# Fitting a nanobody to a Rhodococcus NTF2 family protein

How can a binder grip a surface where charged and polar side chains lie among aromatic ones? Covering greasy patches sheds water favorably, but each polar group covered needs a new hydrogen-bonding partner. That is the problem posed by this site, built from strands and a neighboring helix, on a nuclear transport factor 2 (NTF2) family protein from Rhodococcus. Every structure and binding outcome here comes from a computer model's assessment of the interface, not from measurement.

Target sequence: MSIDSNLALLRYYAALDRSDAAAALGMVEPDVAFTLTLPGAVTRGRGPDDLRAYIDNRGTTERRHVPLRATRTDDVEFVYGAVTESGNVTGHFSATARVTDAGRIAAYLVVFDPEARVVESSTA

Starting nanobody: QVQLVESGGGLVQPGRSLRLSCAASGYTSVIGYMAWYRQAPGKQRELVASIFSSGTTYYADSVKGRFTISRDNGKNTVYLQMNSLKPEDTAVYYCNVPNSGYWGQGTQVTVSS

Predicted starting complex, target first:
Amino acid sequence: MSIDSNLALLRYYAALDRSDAAAALGMVEPDVAFTLTLPGAVTRGRGPDDLRAYIDNRGTTERRHVPLRATRTDDVEFVYGAVTESGNVTGHFSATARVTDAGRIAAYLVVFDPEARVVESSTA
Amino acid sequence: QVQLVESGGGLVQPGRSLRLSCAASGYTSVIGYMAWYRQAPGKQRELVASIFSSGTTYYADSVKGRFTISRDNGKNTVYLQMNSLKPEDTAVYYCNVPNSGYWGQGTQVTVSS
């Protein structure tokens, strides 16, 4: 299945995965609102500085976002994928973002779950 | 390398106050985002409050208006001021650096008559 790499979310994750926080933060609006949900943990923040603080807390393990399904309807993008750490799948994420006419993320929600599998890896 | 140490827990009567502290060591720069969690017996750990260096805060609905999270400029220390304590607030309180895997060992808060 072909994934459209032009989606803002996919470019954002690619920048994160190459450790380019500045490029990733250039992909968000100054007033971006975000919610990051993990088992037993929720982060809610606003603006690129808050998002940078969350990103900078990440440890040294090599993390990658592997998209499995991605689409856009009007100004909203949807991405479902796997997360790997040092090549091993640690779980799956479901992300939704509203994207402005400038191509930047204005609102961002992601849920990560280490156990849930909505899309089997054989379909990626 | 990184250590998070909570302090300030104790046994108090309902309606009283406690102030928790968490000191993070082993960092060379300011931690931009820190949080307090709690876990009561037989329950899952839950987010209580969090704070960004920008001043952005979050509170669980169960503690809004009673708890205040704050941080010390120039130190990697966060505080949780817990006012109007209720028996439902009884838990081990943990300090956390979100997205890092670092957790403190916890401090017990017991609210009982």

Residues are numbered sequentially along each chain, not by an antibody scheme. Edits always refer to the binder, and each variant is made from, and compared with, the best design so far.

## N99G

Does binding rise after N99G, in CDR3?

Prediction: No, it falls steeply. Binder N99 hydrogen-bonds to target R63 and the backbone of target Y54, while resting against target Y54 and R58. With glycine, the model cannot place the binder reliably. Losing the amide and loosening the loop could both contribute.

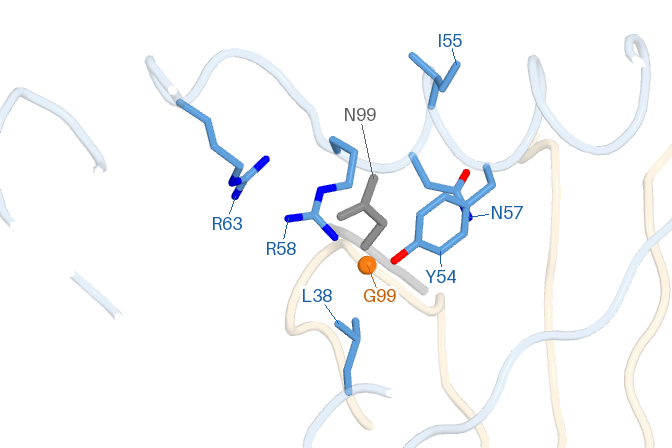
N99G beside target Y54, R58 and R63, with the old side chain gray, the new residue orange and the target's residues blue. The close-ups each come from a single predicted structure, whose polar contacts are dashed; the text follows the consensus of the predictions, so the two can differ.

## S54H + N99M

Does S54H + N99M affect how the binder binds?

Prediction: It seems to, and binding weakens greatly. Binder S54, in CDR2, hydrogen-bonds to target D50, and histidine is much bulkier. Methionine at 99 offers a greasy chain in place of the amide that engages target Y54 and R63. No dependable complex emerges, and either edit could be responsible.

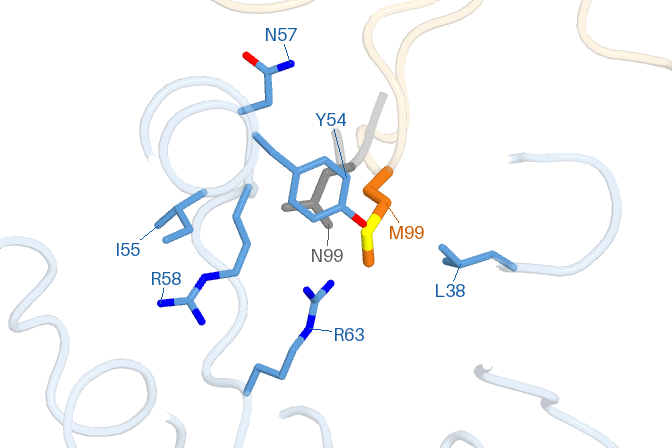
N99M laid onto the earlier design's pose, near target Y54, R58 and R63.

## S100A

Is S100A, in CDR3, good or bad for binding?

Prediction: Very bad. Binder S100 only grazes target N57, yet removing its hydroxyl leaves the binder's placement uncertain. The contacts do not explain this, though serine may help shape the loop.

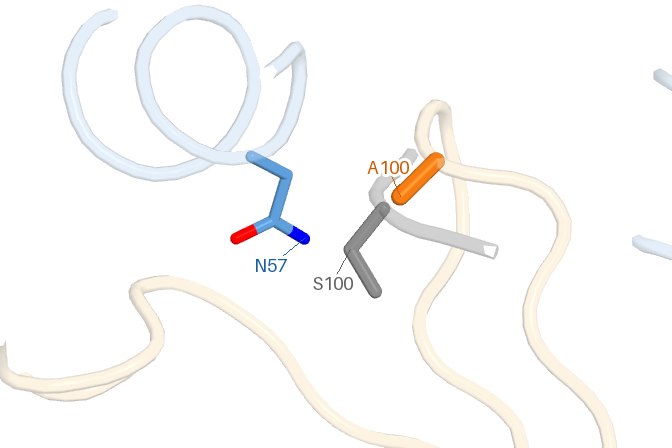
S100A next to target N57.

## Y33L + T57P

How should Y33L + T57P rank against the best design so far?

Prediction: Below it. Binder Y33, in CDR1, hydrogen-bonds to target T43 and lies against target T43, A53 and Y54. Leucine still touches T43 and keeps the backbone hydrogen bond to target N57, but loses the rest.

Binder position 57, in CDR2, has no lasting target contact as threonine or proline. Its neighbor T56 loses its hydrogen bond to target D50, while binder G32 gains a backbone bond to target N57. The missing ring or a proline-distorted CDR2 could account for the decline.

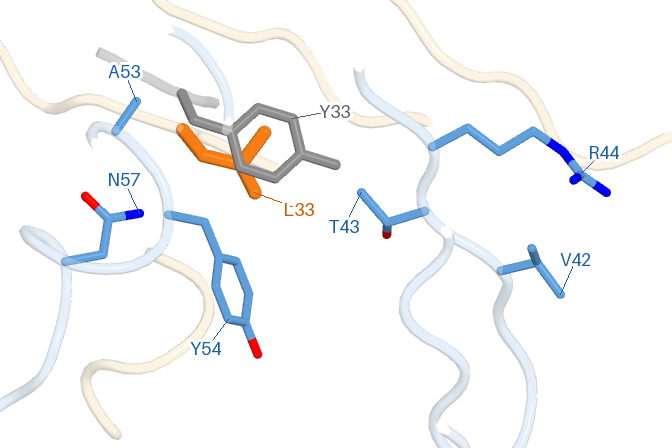
Y33L among target T43, A53, Y54 and N57.

## Y58W

What is the likely effect of Y58W, in CDR2?

Prediction: Likely a loss in binding. Binder Y58 lies against target R44, whereas tryptophan hardly reaches it. Aromatic rings often pair well with arginine, but this larger one apparently cannot settle into a useful position.

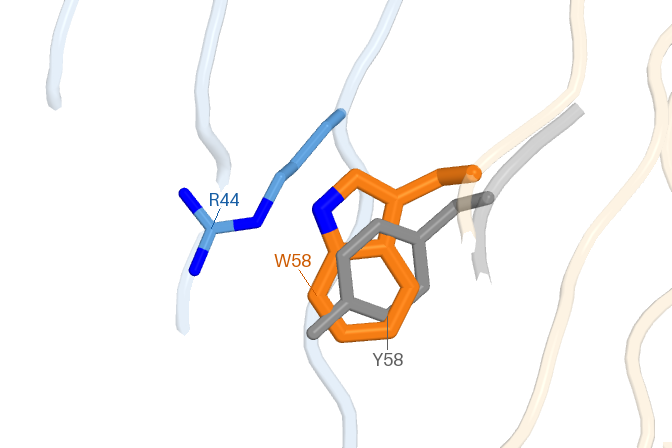
Y58W beside target R44.

## S54T

Does binding increase after S54T?

Prediction: No, it drops sharply. Threonine keeps the hydrogen bond to target D50 and adds contact with target D49. Binder G32 gains a backbone bond to target N57 and binder F52 meets target R44, but binder Y33 leaves target A53. The extra methyl may nudge the binder out of its preferred seat, although these changes hardly explain so large a loss.

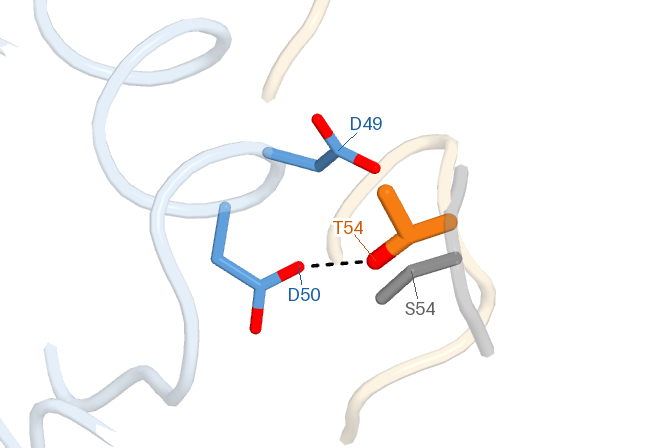
S54T beside target D49 and D50.

## V97I

Does V97I, in CDR3, make a difference to binding?

Prediction: It seems to, and binding improves. Valine and isoleucine both rest against target N57, so no new partner explains the gain. Isoleucine keeps valine's branched shape and adds a carbon, which may fill the space more snugly. V97I is carried forward.

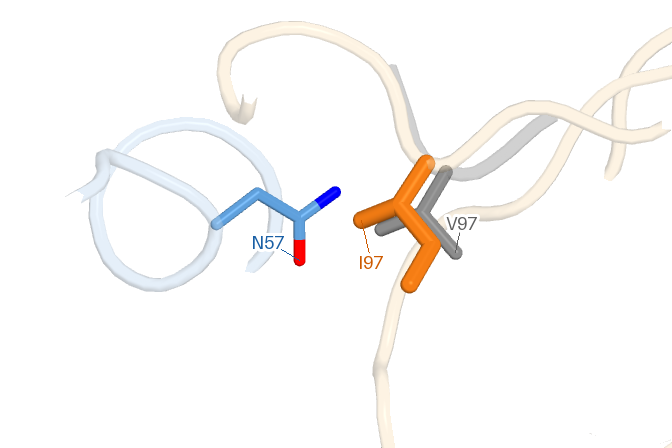
V97I against target N57.

## Y33L + I97F

Is Y33L + I97F good or bad for binding?

Prediction: Bad, by a wide margin. Leucine at 33 keeps contact with target Y54 and the backbone bond to target N57, but loses target T43 and A53. Phenylalanine at 97 only brushes target N57.

Binder G32 gains a backbone bond to target N57, and binder P98 meets target Y54. However, binder L47 loses a backbone bond with target G40, binder T56 its bond to target D50, and binder Y58 its contact with target V42. The interface appears to shift broadly, and the edits' shares cannot be separated.

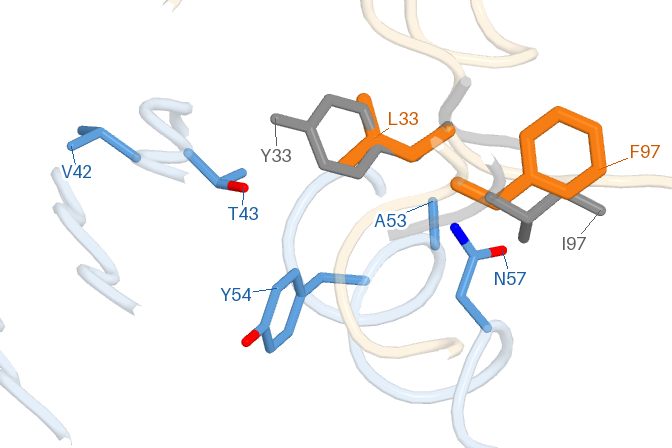
Y33L + I97F with target T43, A53, Y54 and N57.

## S100P

Where should S100P rank against the best design so far?

Prediction: Far below it. Serine skims target N57 and G59, and proline skims target N57 and R63. The larger changes lie elsewhere. Binder Y33 loses its hydrogen bond to target T43 and its contact with target Y54, and binder L47 loses its backbone bond with target G40.

New contacts from binder G32, Y37 and F52, to target N57, V42 and R44 respectively, do not compensate. Since alanine also fares badly, the serine hydroxyl may support the loop's shape.

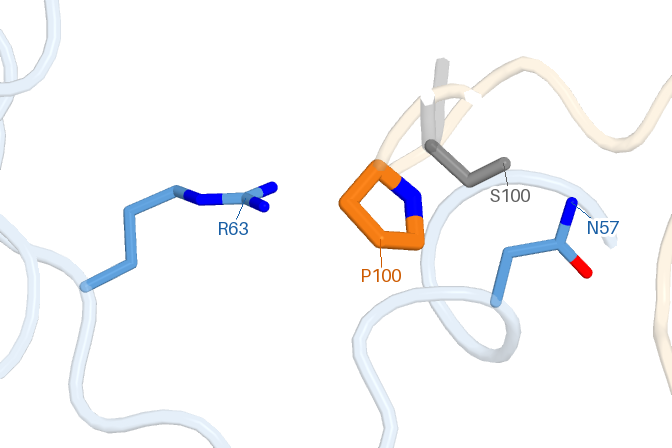
S100P near target N57 and R63, with the old binder laid onto the new pose.

## F52H

What is F52H, in CDR2, likely to do?

Prediction: Likely cause a large loss in binding. Binder F52 nestles among target F34, T43, G45, D50 and A53, bridging strands and helix. With histidine, the model finds no convincing arrangement. A smaller, more polar ring probably fills this partly greasy recess poorly and is harder to strip of water.

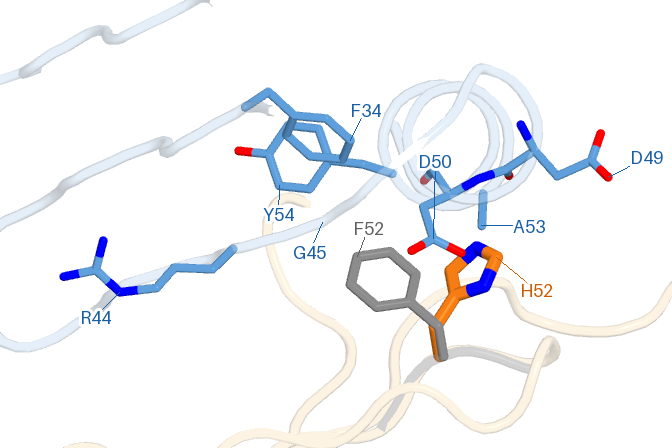
F52H laid onto the earlier design's pose, among target F34, G45, D50 and A53.

## Y58N + G101D

Does binding rise after Y58N + G101D?

Prediction: Yes, it rises. Binder Y58 leans on target V42 and R44. Asparagine instead sits against target T43 and R44 and hydrogen-bonds to the R44 backbone. Binder L47 moves from target V42 to A41, and binder F52 loses contact with target G45.

Position 101, in CDR3, has no persistent target contact as glycine or aspartate. A short amide satisfying the strand's backbone is a plausible reason for the gain, but neither edit is tested alone. Both are carried forward, joining V97I.

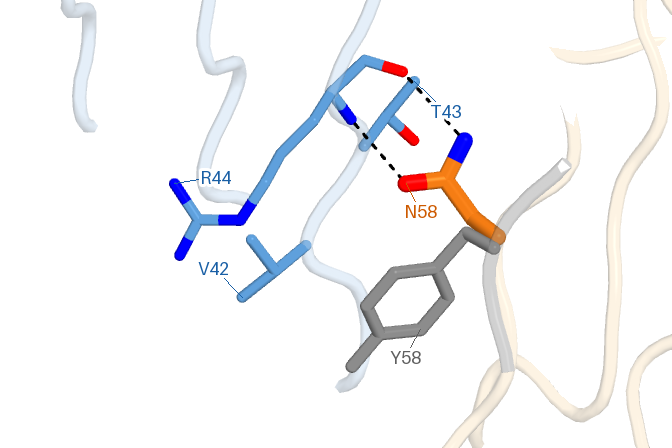
Y58N along target V42, T43 and R44.

## S54R + I97N

Does S54R + I97N affect binding?

Prediction: It seems to, and binding becomes much weaker. Arginine at 54 could in principle pair with target D50, but it is far longer than the serine that bonds there. Asparagine at 97 replaces the hydrocarbon touching target N57 with a polar group. The binder has no reliable placement, so neither explanation can be singled out.

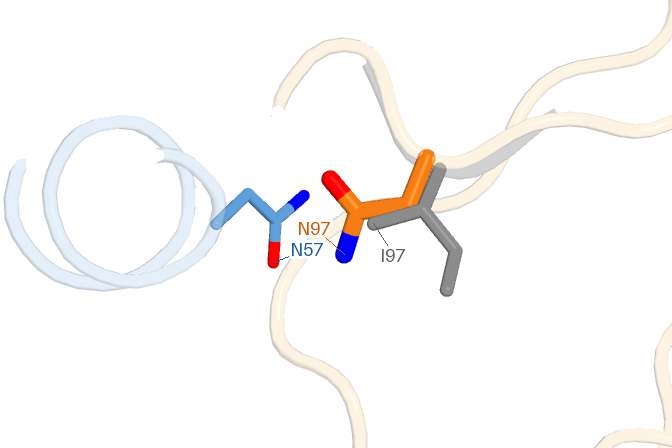
I97N laid onto the earlier design's pose, beside target N57.

## N58Q

Is N58Q good or bad for binding?

Prediction: Bad. Glutamine hydrogen-bonds to the backbone of target V42 and R44, but gives up asparagine's close fit against target T43 and R44. Binder L47 loses its backbone bond with target G40 and its contact with target A41, while binder F52 regains target G45. The longer side chain may hold this part of the binder away from the strand, offsetting the added hydrogen bonding.

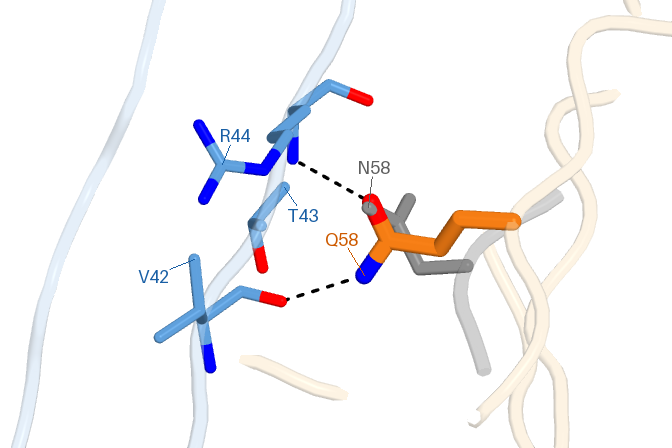
N58Q along target V42, T43 and R44.

## P98I

How should P98I, in CDR3, rank against the best design so far?

Prediction: Far below it. Binder P98 hydrogen-bonds through its backbone to target N57. Isoleucine has the same carbonyl, yet the modelled complex becomes unreliable. Proline's ring probably holds the loop in a shape that presents this group to the target.

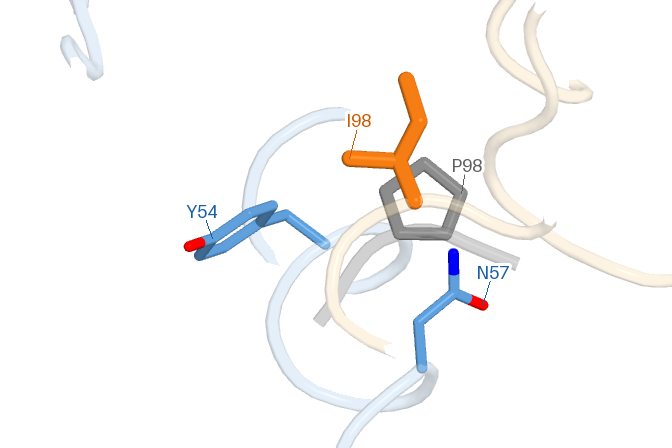
P98I near target Y54 and N57.

## Y33T

What is the likely effect of Y33T?

Prediction: Likely a large loss in binding. Threonine keeps the backbone bond to target N57, but the hydrogen bond to target T43 disappears, along with the packing against target T43, A53 and Y54. This lone edit suggests that a hydroxyl is not enough without the ring that extends its reach and covers the helix.

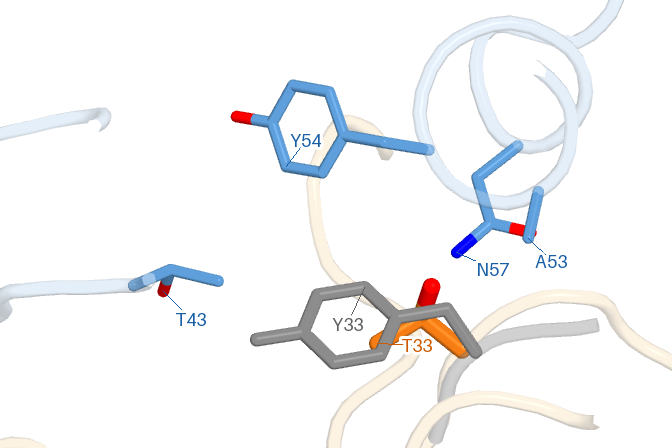
Y33T with target T43, A53, Y54 and N57.

## N58E + P98Y

Does binding strengthen after N58E + P98Y?

Prediction: No, it falls a long way. Glutamate at 58 might attract target R44, but it lacks the amide NH₂ that asparagine can offer the backbone. Tyrosine at 98 swaps proline's constraint for bulk near target N57. No trustworthy complex results, and since other edits at each position hurt on their own, both may contribute.

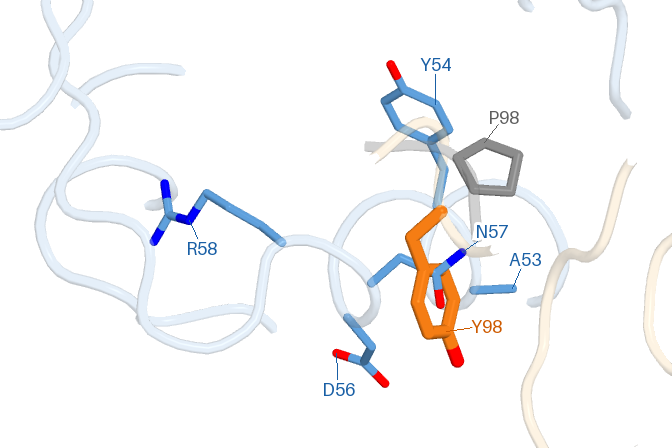
P98Y laid onto the earlier design's pose, near target Y54, N57 and R58.

## Y27F + Y33R

Does Y27F + Y33R, both in CDR1, change binding?

Prediction: It seems to, and binding weakens severely. Binder Y27 makes no consistent target contact, whereas arginine at 33 puts a flexible, charged chain where a ring covers target T43, A53 and Y54. The model cannot settle on a placement. Y33R is the likelier cause given the result for Y33T, but it is not isolated.

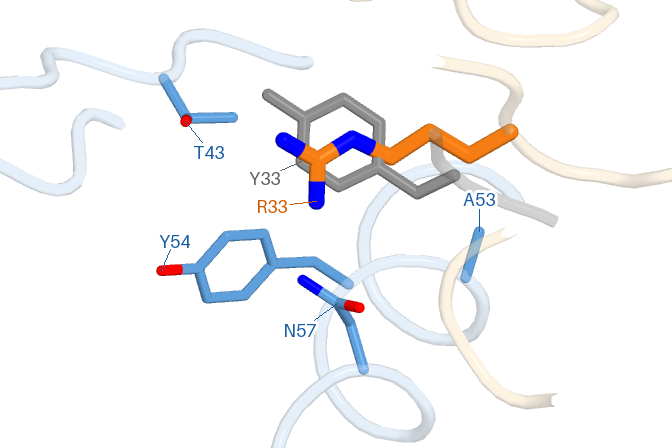
Y33R among target T43, A53, Y54 and N57.

## What this target wants from a binder

The best design overall carries Y58N + V97I + G101D. It is predicted to bind far better than the starting nanobody, with a confidently modelled interface.

Final sequence: QVQLVESGGGLVQPGRSLRLSCAASGYTSVIGYMAWYRQAPGKQRELVASIFSSGTTNYADSVKGRFTISRDNGKNTVYLQMNSLKPEDTAVYYCNIPNSDYWGQGTQVTVSS

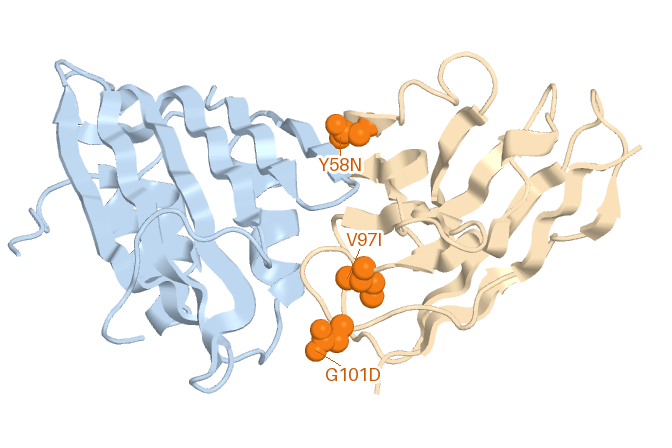
The final complex, with the target pale blue, the binder pale orange and side chains that differ from the start as orange spheres.

The predictions favor aromatic rings where the target's strands meet its helix: tyrosine at binder 33, bonding to target T43 and covering A53 and Y54, and phenylalanine at binder 52, against target F34 and its neighbors. Around these they favor compact polar groups, with binder S54 and T56 bonding to target D50, and binder N58 to the backbone of target R44. Framework residues Y37 and L47, never edited, support the interface at target G40 and A41.

In CDR3, the predictions favor isoleucine at 97 and proline at 98 against target N57, asparagine at 99 to engage target Y54 and R63, and serine at 100 despite its faint contact. The contribution of binder D101 remains unresolved.

They argue against removing the ring at 33, making the ring at 52 polar, enlarging 54, using glutamine or tryptophan at 58, and replacing residues 98 to 100. At this site, added contacts are often predicted to be worth less than the fit they disturb.